Designing a minibinder against endoribonuclease YbeY

The target is endoribonuclease YbeY from Alphaproteobacteria.

Target sequence: MSALPLIDIAVESTLWEKAPDVYGWAAAAIGEAVLKSHVKLKPGAEISLLLADDAAIRKLNAQWRGKDQPTNVLSFPAPGAVEARPALGDIAIAYETCVREAEAEHKSFRAHVTHLIAHGFLHLIGFDHEEEAQAVEMEALEREILAALGIHDPYAAFVTGIE

Starting binder sequence: SLEEALERARKLLRRAIELLREAGASEDYEAEILVERLGALFVRIQRKGETGKLRARQVRNDEDIERAVRRALR

All structures and outcomes here are computed predictions, untested by experiment.

Q: Phe42, on the binder's second strand, rests against the target's Ile9, Tyr23 and Ala27. If the binder carried F42L, would its predicted binding get stronger?

A: No, it is predicted to weaken greatly, and the binder can no longer be placed reliably. The aromatic ring probably fills this hydrophobic patch in a way leucine cannot.

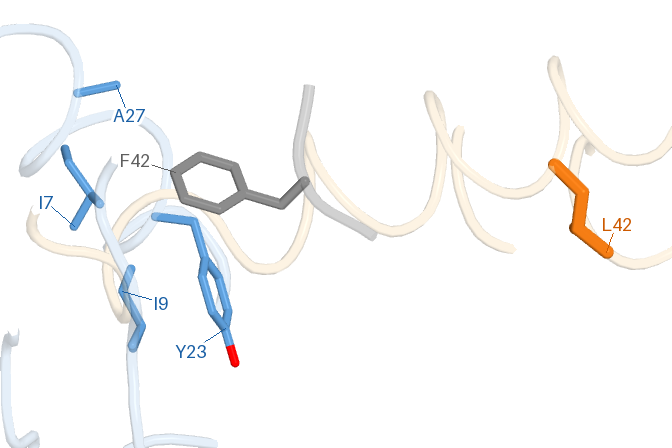
F42L laid onto the earlier design's pose, with the old side chain gray, the new one orange, and target Ile7, Ile9, Tyr23 and Ala27 blue. The close-ups each come from a single predicted structure, whose polar contacts are dashed; a bond that most other predictions lack is treated as absent in the text.

Q: Ala56, on the binder's third strand, pairs backbones with target Ile9 and touches Tyr23. Should we expect better or worse binding after A56D?

A: Better, by prediction. Aspartate keeps both contacts and adds a hydrogen bond to Tyr23, whose hydroxyl is a natural partner for a carboxylate. That bond likely explains the gain. This design becomes the baseline, the best so far, on which edits are made and judged.

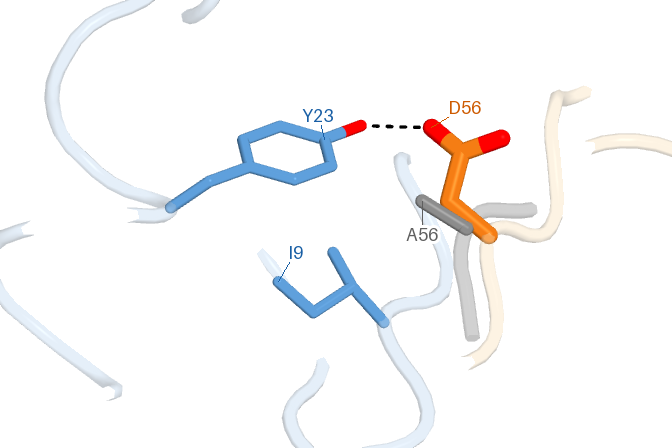
A56D beside target Ile9 and Tyr23.

Q: Arg71, on the binder's second helix, forms a salt bridge with target Glu46. Does R71W help or hurt?

A: It hurts predicted binding. Tryptophan finds no lasting contact, and although binder Arg57 now pairs with Glu46, that apparently does not make up for the lost charge.

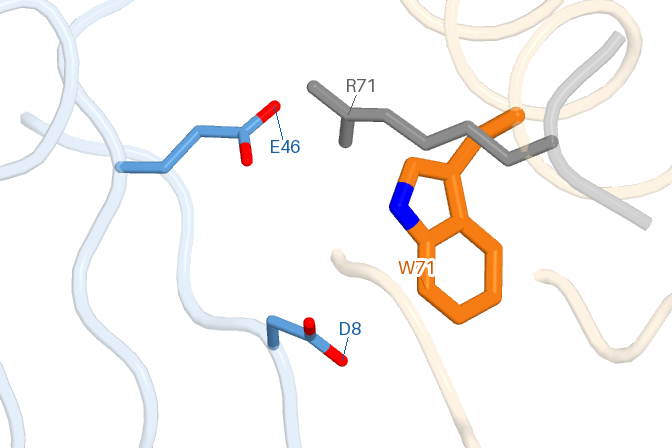
R71W with target Asp8 and Glu46.

Q: Ala40, on the binder's second strand, only grazes target Ala27. With A40D, would modelled binding get stronger?

A: No, it is predicted to stay about the same. Aspartate sits against Ala27, but a methyl group presumably offers a charged side chain little. The baseline keeps Ala40.

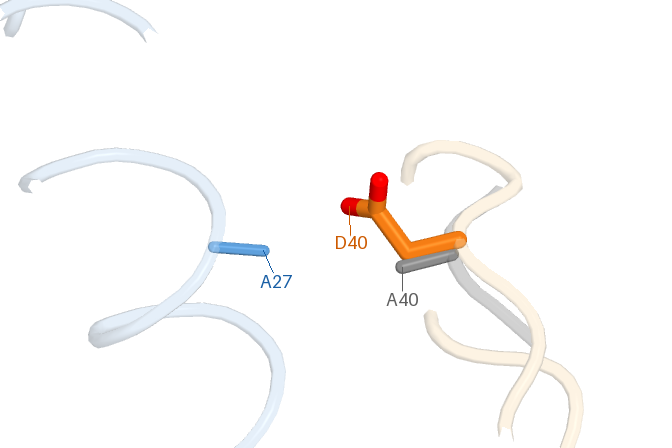
A40D next to target Ala27.

Q: Gln58, on the binder's third strand, lies against target Leu6 and Ile7, and hydrogen-bonds to Ile7's backbone through both its own backbone and its side chain. Is predicted binding better or worse after Q58M?

A: Worse, as computed. Methionine preserves the packing and backbone pairing but lacks the amide, so the missing side-chain hydrogen bond is the likely cost.

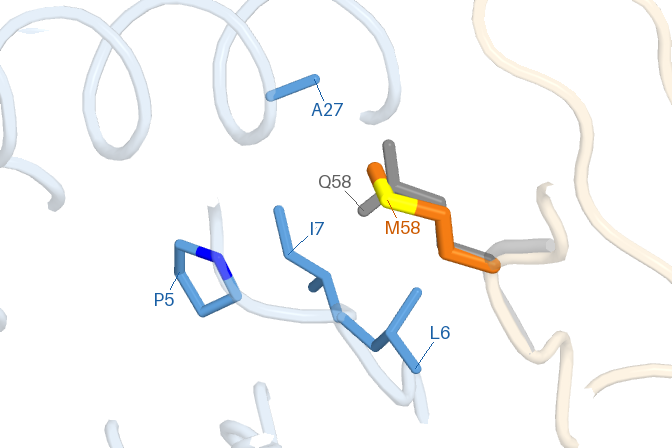
Q58M among target Pro5, Leu6, Ile7 and Ala27.

Q: Binder Asp56 pairs with target Ile9's backbone, and both touches and hydrogen-bonds to Tyr23. Does D56L help or hurt?

A: It is predicted to hurt. Leucine keeps the pairing and still touches Tyr23, and binder Arg55 gains contact with target Ala10, but the bond to the tyrosine disappears. With alanine and leucine both behind aspartate, this position seems to want a hydrogen-bond acceptor.

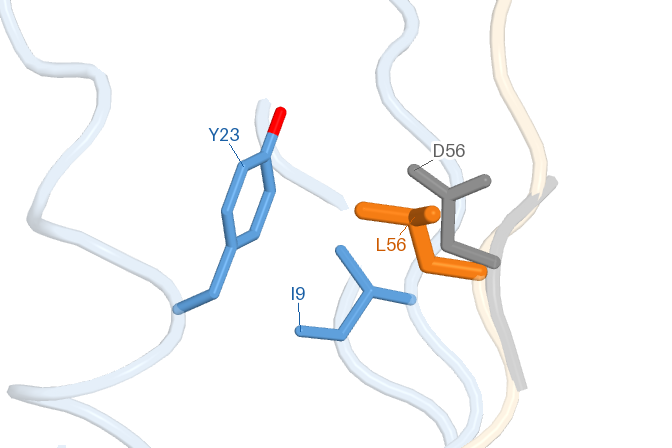
D56L beside target Ile9 and Tyr23.

Q: Return to binder Gln58, with its packing against target Leu6 and Ile7 and its bonds to Ile7's backbone. If the binder carried Q58L, would predicted binding strengthen?

A: No, it is expected to fall sharply, and no dependable bound arrangement emerges. Like methionine, leucine cannot make the amide's hydrogen bond, and its branched shape may fit less easily.

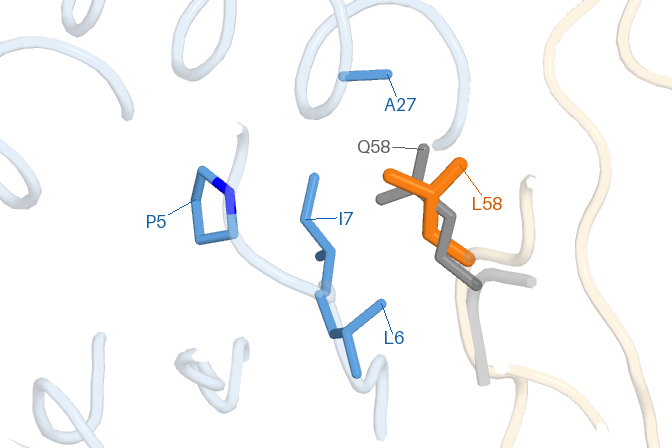
Q58L among target Pro5, Leu6, Ile7 and Ala27.

Q: This round alters Arg14 on the binder's first helix and Leu38 in a loop, neither in steady contact with the target. Would the binder be expected to bind better or worse after R14E and L38N?

A: Better, in the prediction. Asn38 settles against target Gly24 and hydrogen-bonds to its backbone, and binder Glu36 picks up a bond to that backbone too. Glu14 has no stable target contact. Glycine leaves its backbone accessible to a small polar side chain, which may explain the gain, but neither edit is tested alone. Both enter the baseline.

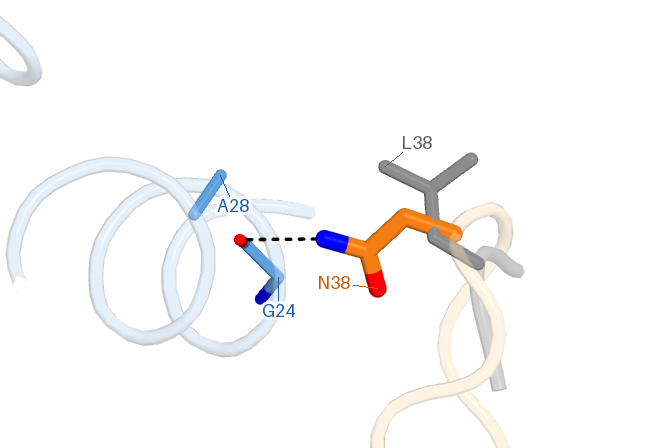
L38N with target Gly24 and Ala28.

Q: Leu54, in the loop before the binder's third strand, touches target Val11 and pairs with its backbone. Does L54A help or hurt?

A: It hurts computed binding. Alanine retains both interactions, so the contacts do not explain the loss. The larger leucine may bury more surface or steady the loop.

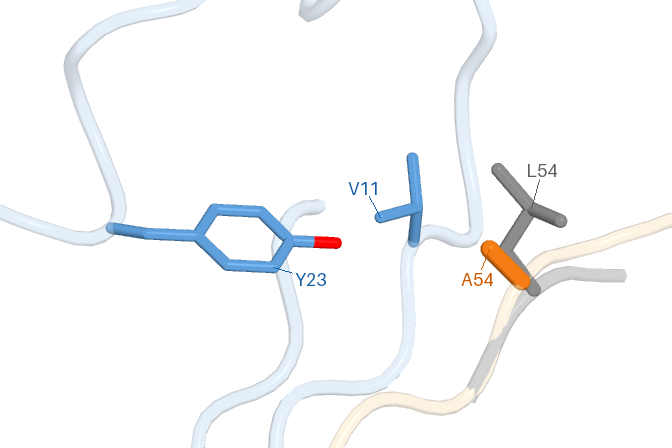
L54A near target Val11 and Tyr23.

Q: Arg55, on the binder's third strand, lies against target Asp8 in a salt bridge, while Arg67, on its second helix, brushes target Leu6 and Glu46. With R55T and R67Q, would predicted binding get stronger?

A: No, it is predicted to become much weaker. Thr55 only skims target Asp8, Ile9 and Ala10. Binder Leu54 loses its packing with Val11, as do Gln58 and Arg60 with Leu6. Target Glu46 gains a hydrogen bond from Gln67 and a salt bridge from Arg57. Losing Arg55's bridge is a plausible cause, though this round cannot separate the edits.

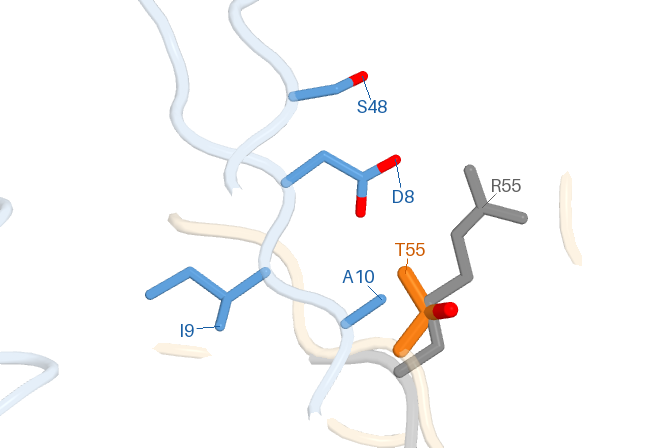
R55T with target Asp8, Ile9, Ala10 and Ser48.

Q: Binder Phe42 now rests on target Ile9 and Tyr23. Arg60, in a binder loop, hydrogen-bonds to the backbone of target Leu4 and Pro5 and touches Leu4 and Leu6. Is modelled binding better or worse after F42M and R60H?

A: Far worse, by prediction, with no trustworthy placement on the target. Methionine lacks the ring and histidine lacks arginine's reach, so either or both could be responsible.

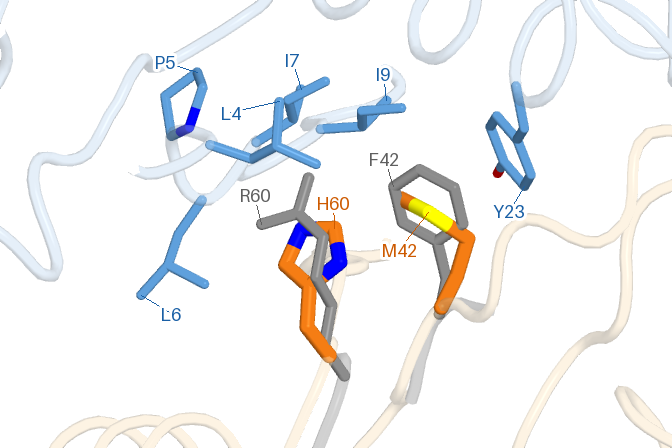
R60H and F42M with target Leu4, Pro5, Leu6, Ile7, Ile9 and Tyr23.

Q: Take binder Phe42 alone, against target Ile9 and Tyr23. Does F42I help or hurt?

A: It hurts predicted binding badly, and the binder's position is again uncertain. Since leucine fares similarly, being hydrophobic seems insufficient here, and the ring's size and flat face probably matter.

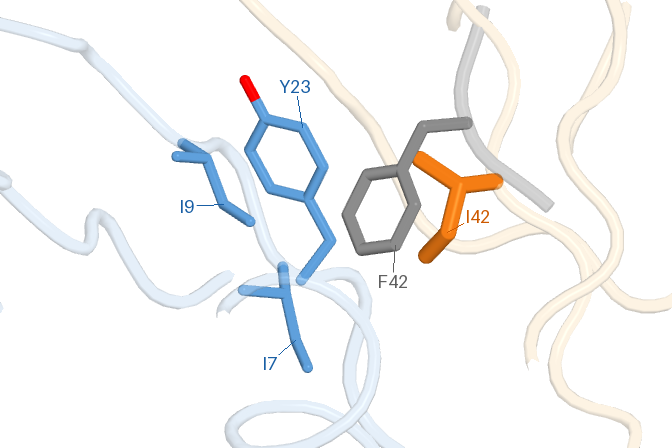
F42I beside target Ile7, Ile9 and Tyr23.

Q: Binder Arg55 still holds its salt bridge to target Asp8. If R55N were the only edit, would computed binding get stronger?

A: No, a large drop is predicted. Neutral Asn55 loses Asp8 and merely brushes target Ile9 and Ala10, while binder Arg57 again picks up Glu46. This single edit strengthens the case for a long, positive side chain at 55.

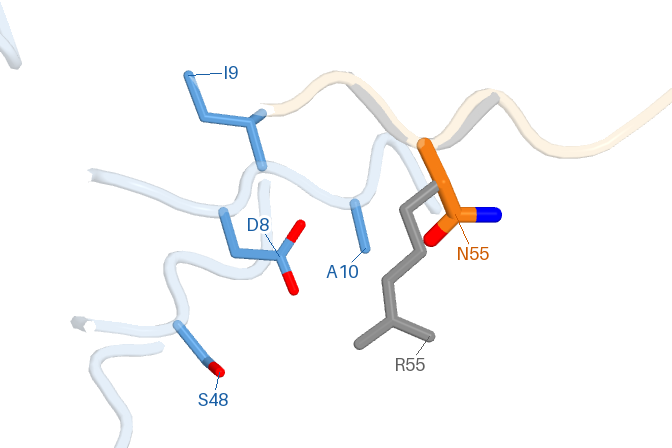
R55N with target Asp8, Ile9, Ala10 and Ser48.

Q: Glu36, on the binder's first strand, touches target Tyr23 and Gly24 and bonds to Gly24's backbone, but sits near Asp21, another negative charge. Should we expect better or worse binding after E36Y?

A: Neither, the prediction is similar. Tyrosine keeps the packing and removes the like charge, and binder Phe42 gains contact with target Ile7. However, the hydrogen bond goes, as does a salt bridge from binder Arg37 to Asp21. Gains and losses may cancel, and Glu36 stays.

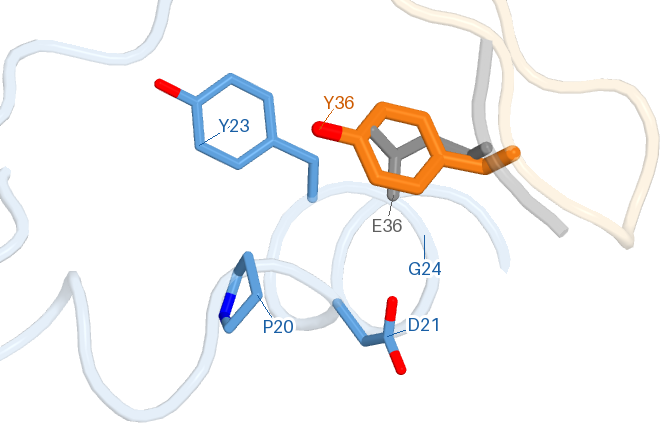
E36Y among target Pro20, Asp21, Tyr23 and Gly24.

Q: Binder Leu54 packs and pairs with target Val11, while binder Gln58 touches Leu6 and is hydrogen-bonded to Ile7. Does combining L54V and Q58S help or hurt?

A: It is predicted to hurt. Val54 loses the backbone pairing and only grazes the target. Ser58 keeps the bonds to Ile7 but loses Leu6, and binder Arg60 lets go of Pro5 and Leu6. Binder Phe42, Arg55 and Arg57 gain contacts with Ala27, Ala10 and Glu46 respectively. Loosening at both ends of the strand may outweigh these, though each edit's share is unknown.

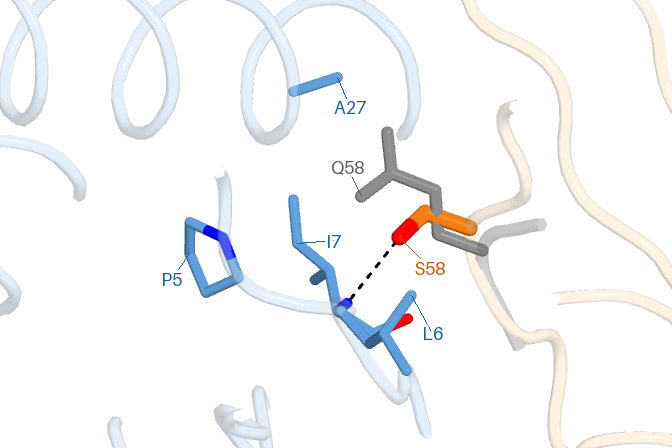
Q58S among target Pro5, Leu6, Ile7 and Ala27.

Q: Binder Asn38 touches and hydrogen-bonds to target Gly24, and Asp64, on the binder's second helix, leans on target Leu6. With N38T and D64F, would predicted binding strengthen?

A: No, it is expected to weaken greatly, leaving no reliable picture of the complex. Threonine might miss Gly24, or phenylalanine might crowd Leu6, but there are no contacts to check either idea against.

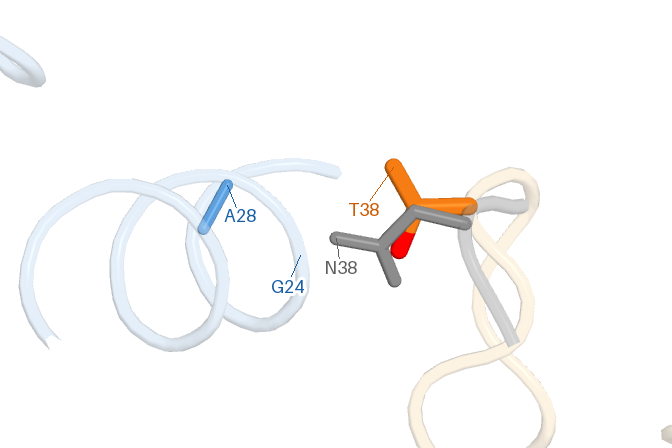
N38T with target Gly24 and Ala28.

Q: Binder Glu36 meets target Tyr23 and Gly24 near Asp21, and binder Arg71 bridges to Glu46. Is computed binding better or worse after E36H and R71H?

A: Worse, as modelled. His36 keeps only Tyr23, and His71 has no lasting partner, though binder Phe42 gains Ile7 and Arg57 gains Glu46. The resemblance to R71W suggests the lost salt bridge matters, but E36H may contribute.

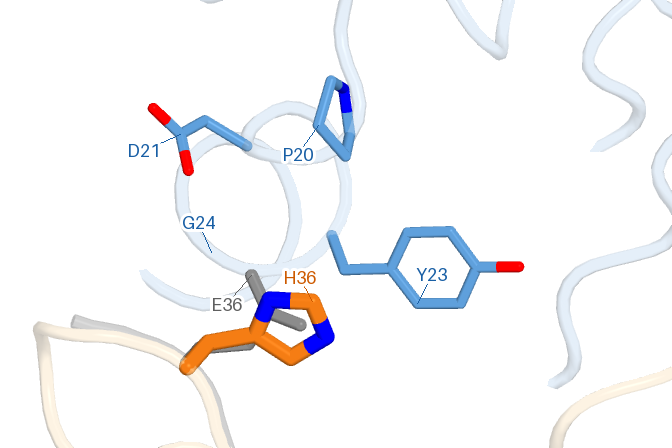
E36H among target Pro20, Asp21, Tyr23 and Gly24.

Q: Consider binder Glu36 by itself, against target Tyr23, bonded to Gly24 and close to Asp21. Does E36M help or hurt?

A: Neither, predicted binding is about level. Methionine packs against Tyr23 and Gly24 without the hydrogen bond or the like charge, probably the same even trade that tyrosine makes. The baseline stands.

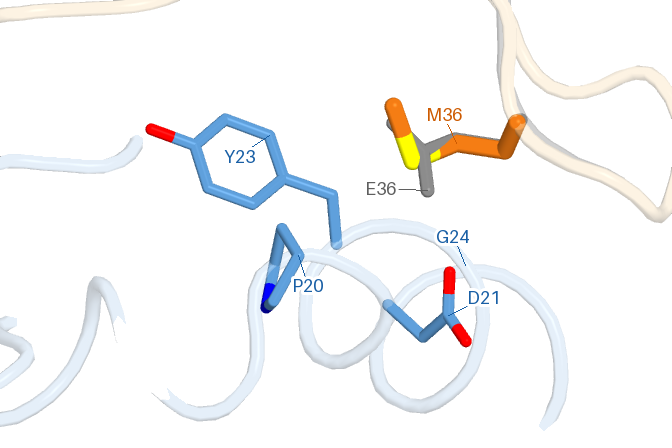
E36M among target Pro20, Asp21, Tyr23 and Gly24.

The best design overall carries R14E, L38N and A56D. It is predicted to bind far better than the start, and its interface is modelled with confidence.

Final binder sequence: SLEEALERARKLLERAIELLREAGASEDYEAEILVERNGALFVRIQRKGETGKLRDRQVRNDEDIERAVRRALR

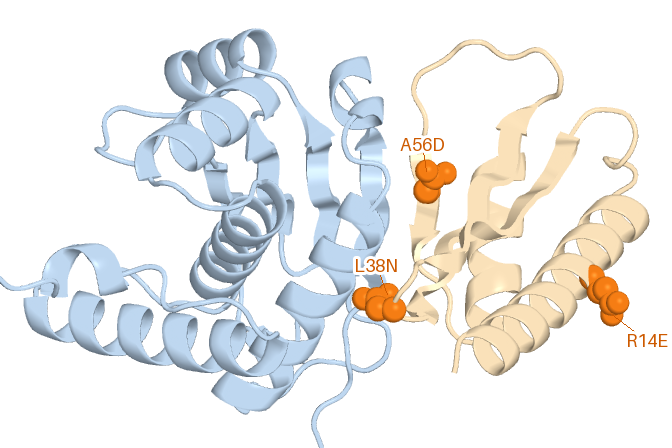
The whole final complex, with the target pale blue, the binder pale orange, and side chains that differ from the start as orange spheres.

The predictions favor a binder that pairs its backbone at 54, 56 and 58 with the target's strand at Val11, Ile9 and Ile7. Along that stretch they prefer leucine at 54, a long positive side chain at 55 for target Asp8, an acceptor such as aspartate at 56 for Tyr23, and glutamine at 58, which both packs and hydrogen-bonds. Beside it, they favor an aromatic ring at 42 against target Ile9 and Tyr23, and arginine at 71 for Glu46.

Asparagine at 38 and arginine at 60 both bond to the target's backbone and look worth keeping, though their support comes only from paired edits. Binder position 36 tolerates tyrosine or methionine, and 40 tolerates aspartate. The predictions argue against aliphatic replacements for Phe42, short neutral residues at 55, trimming Leu54, removing the charge at 71, and trading the hydrogen bonds at 56 or 58 for hydrophobic bulk.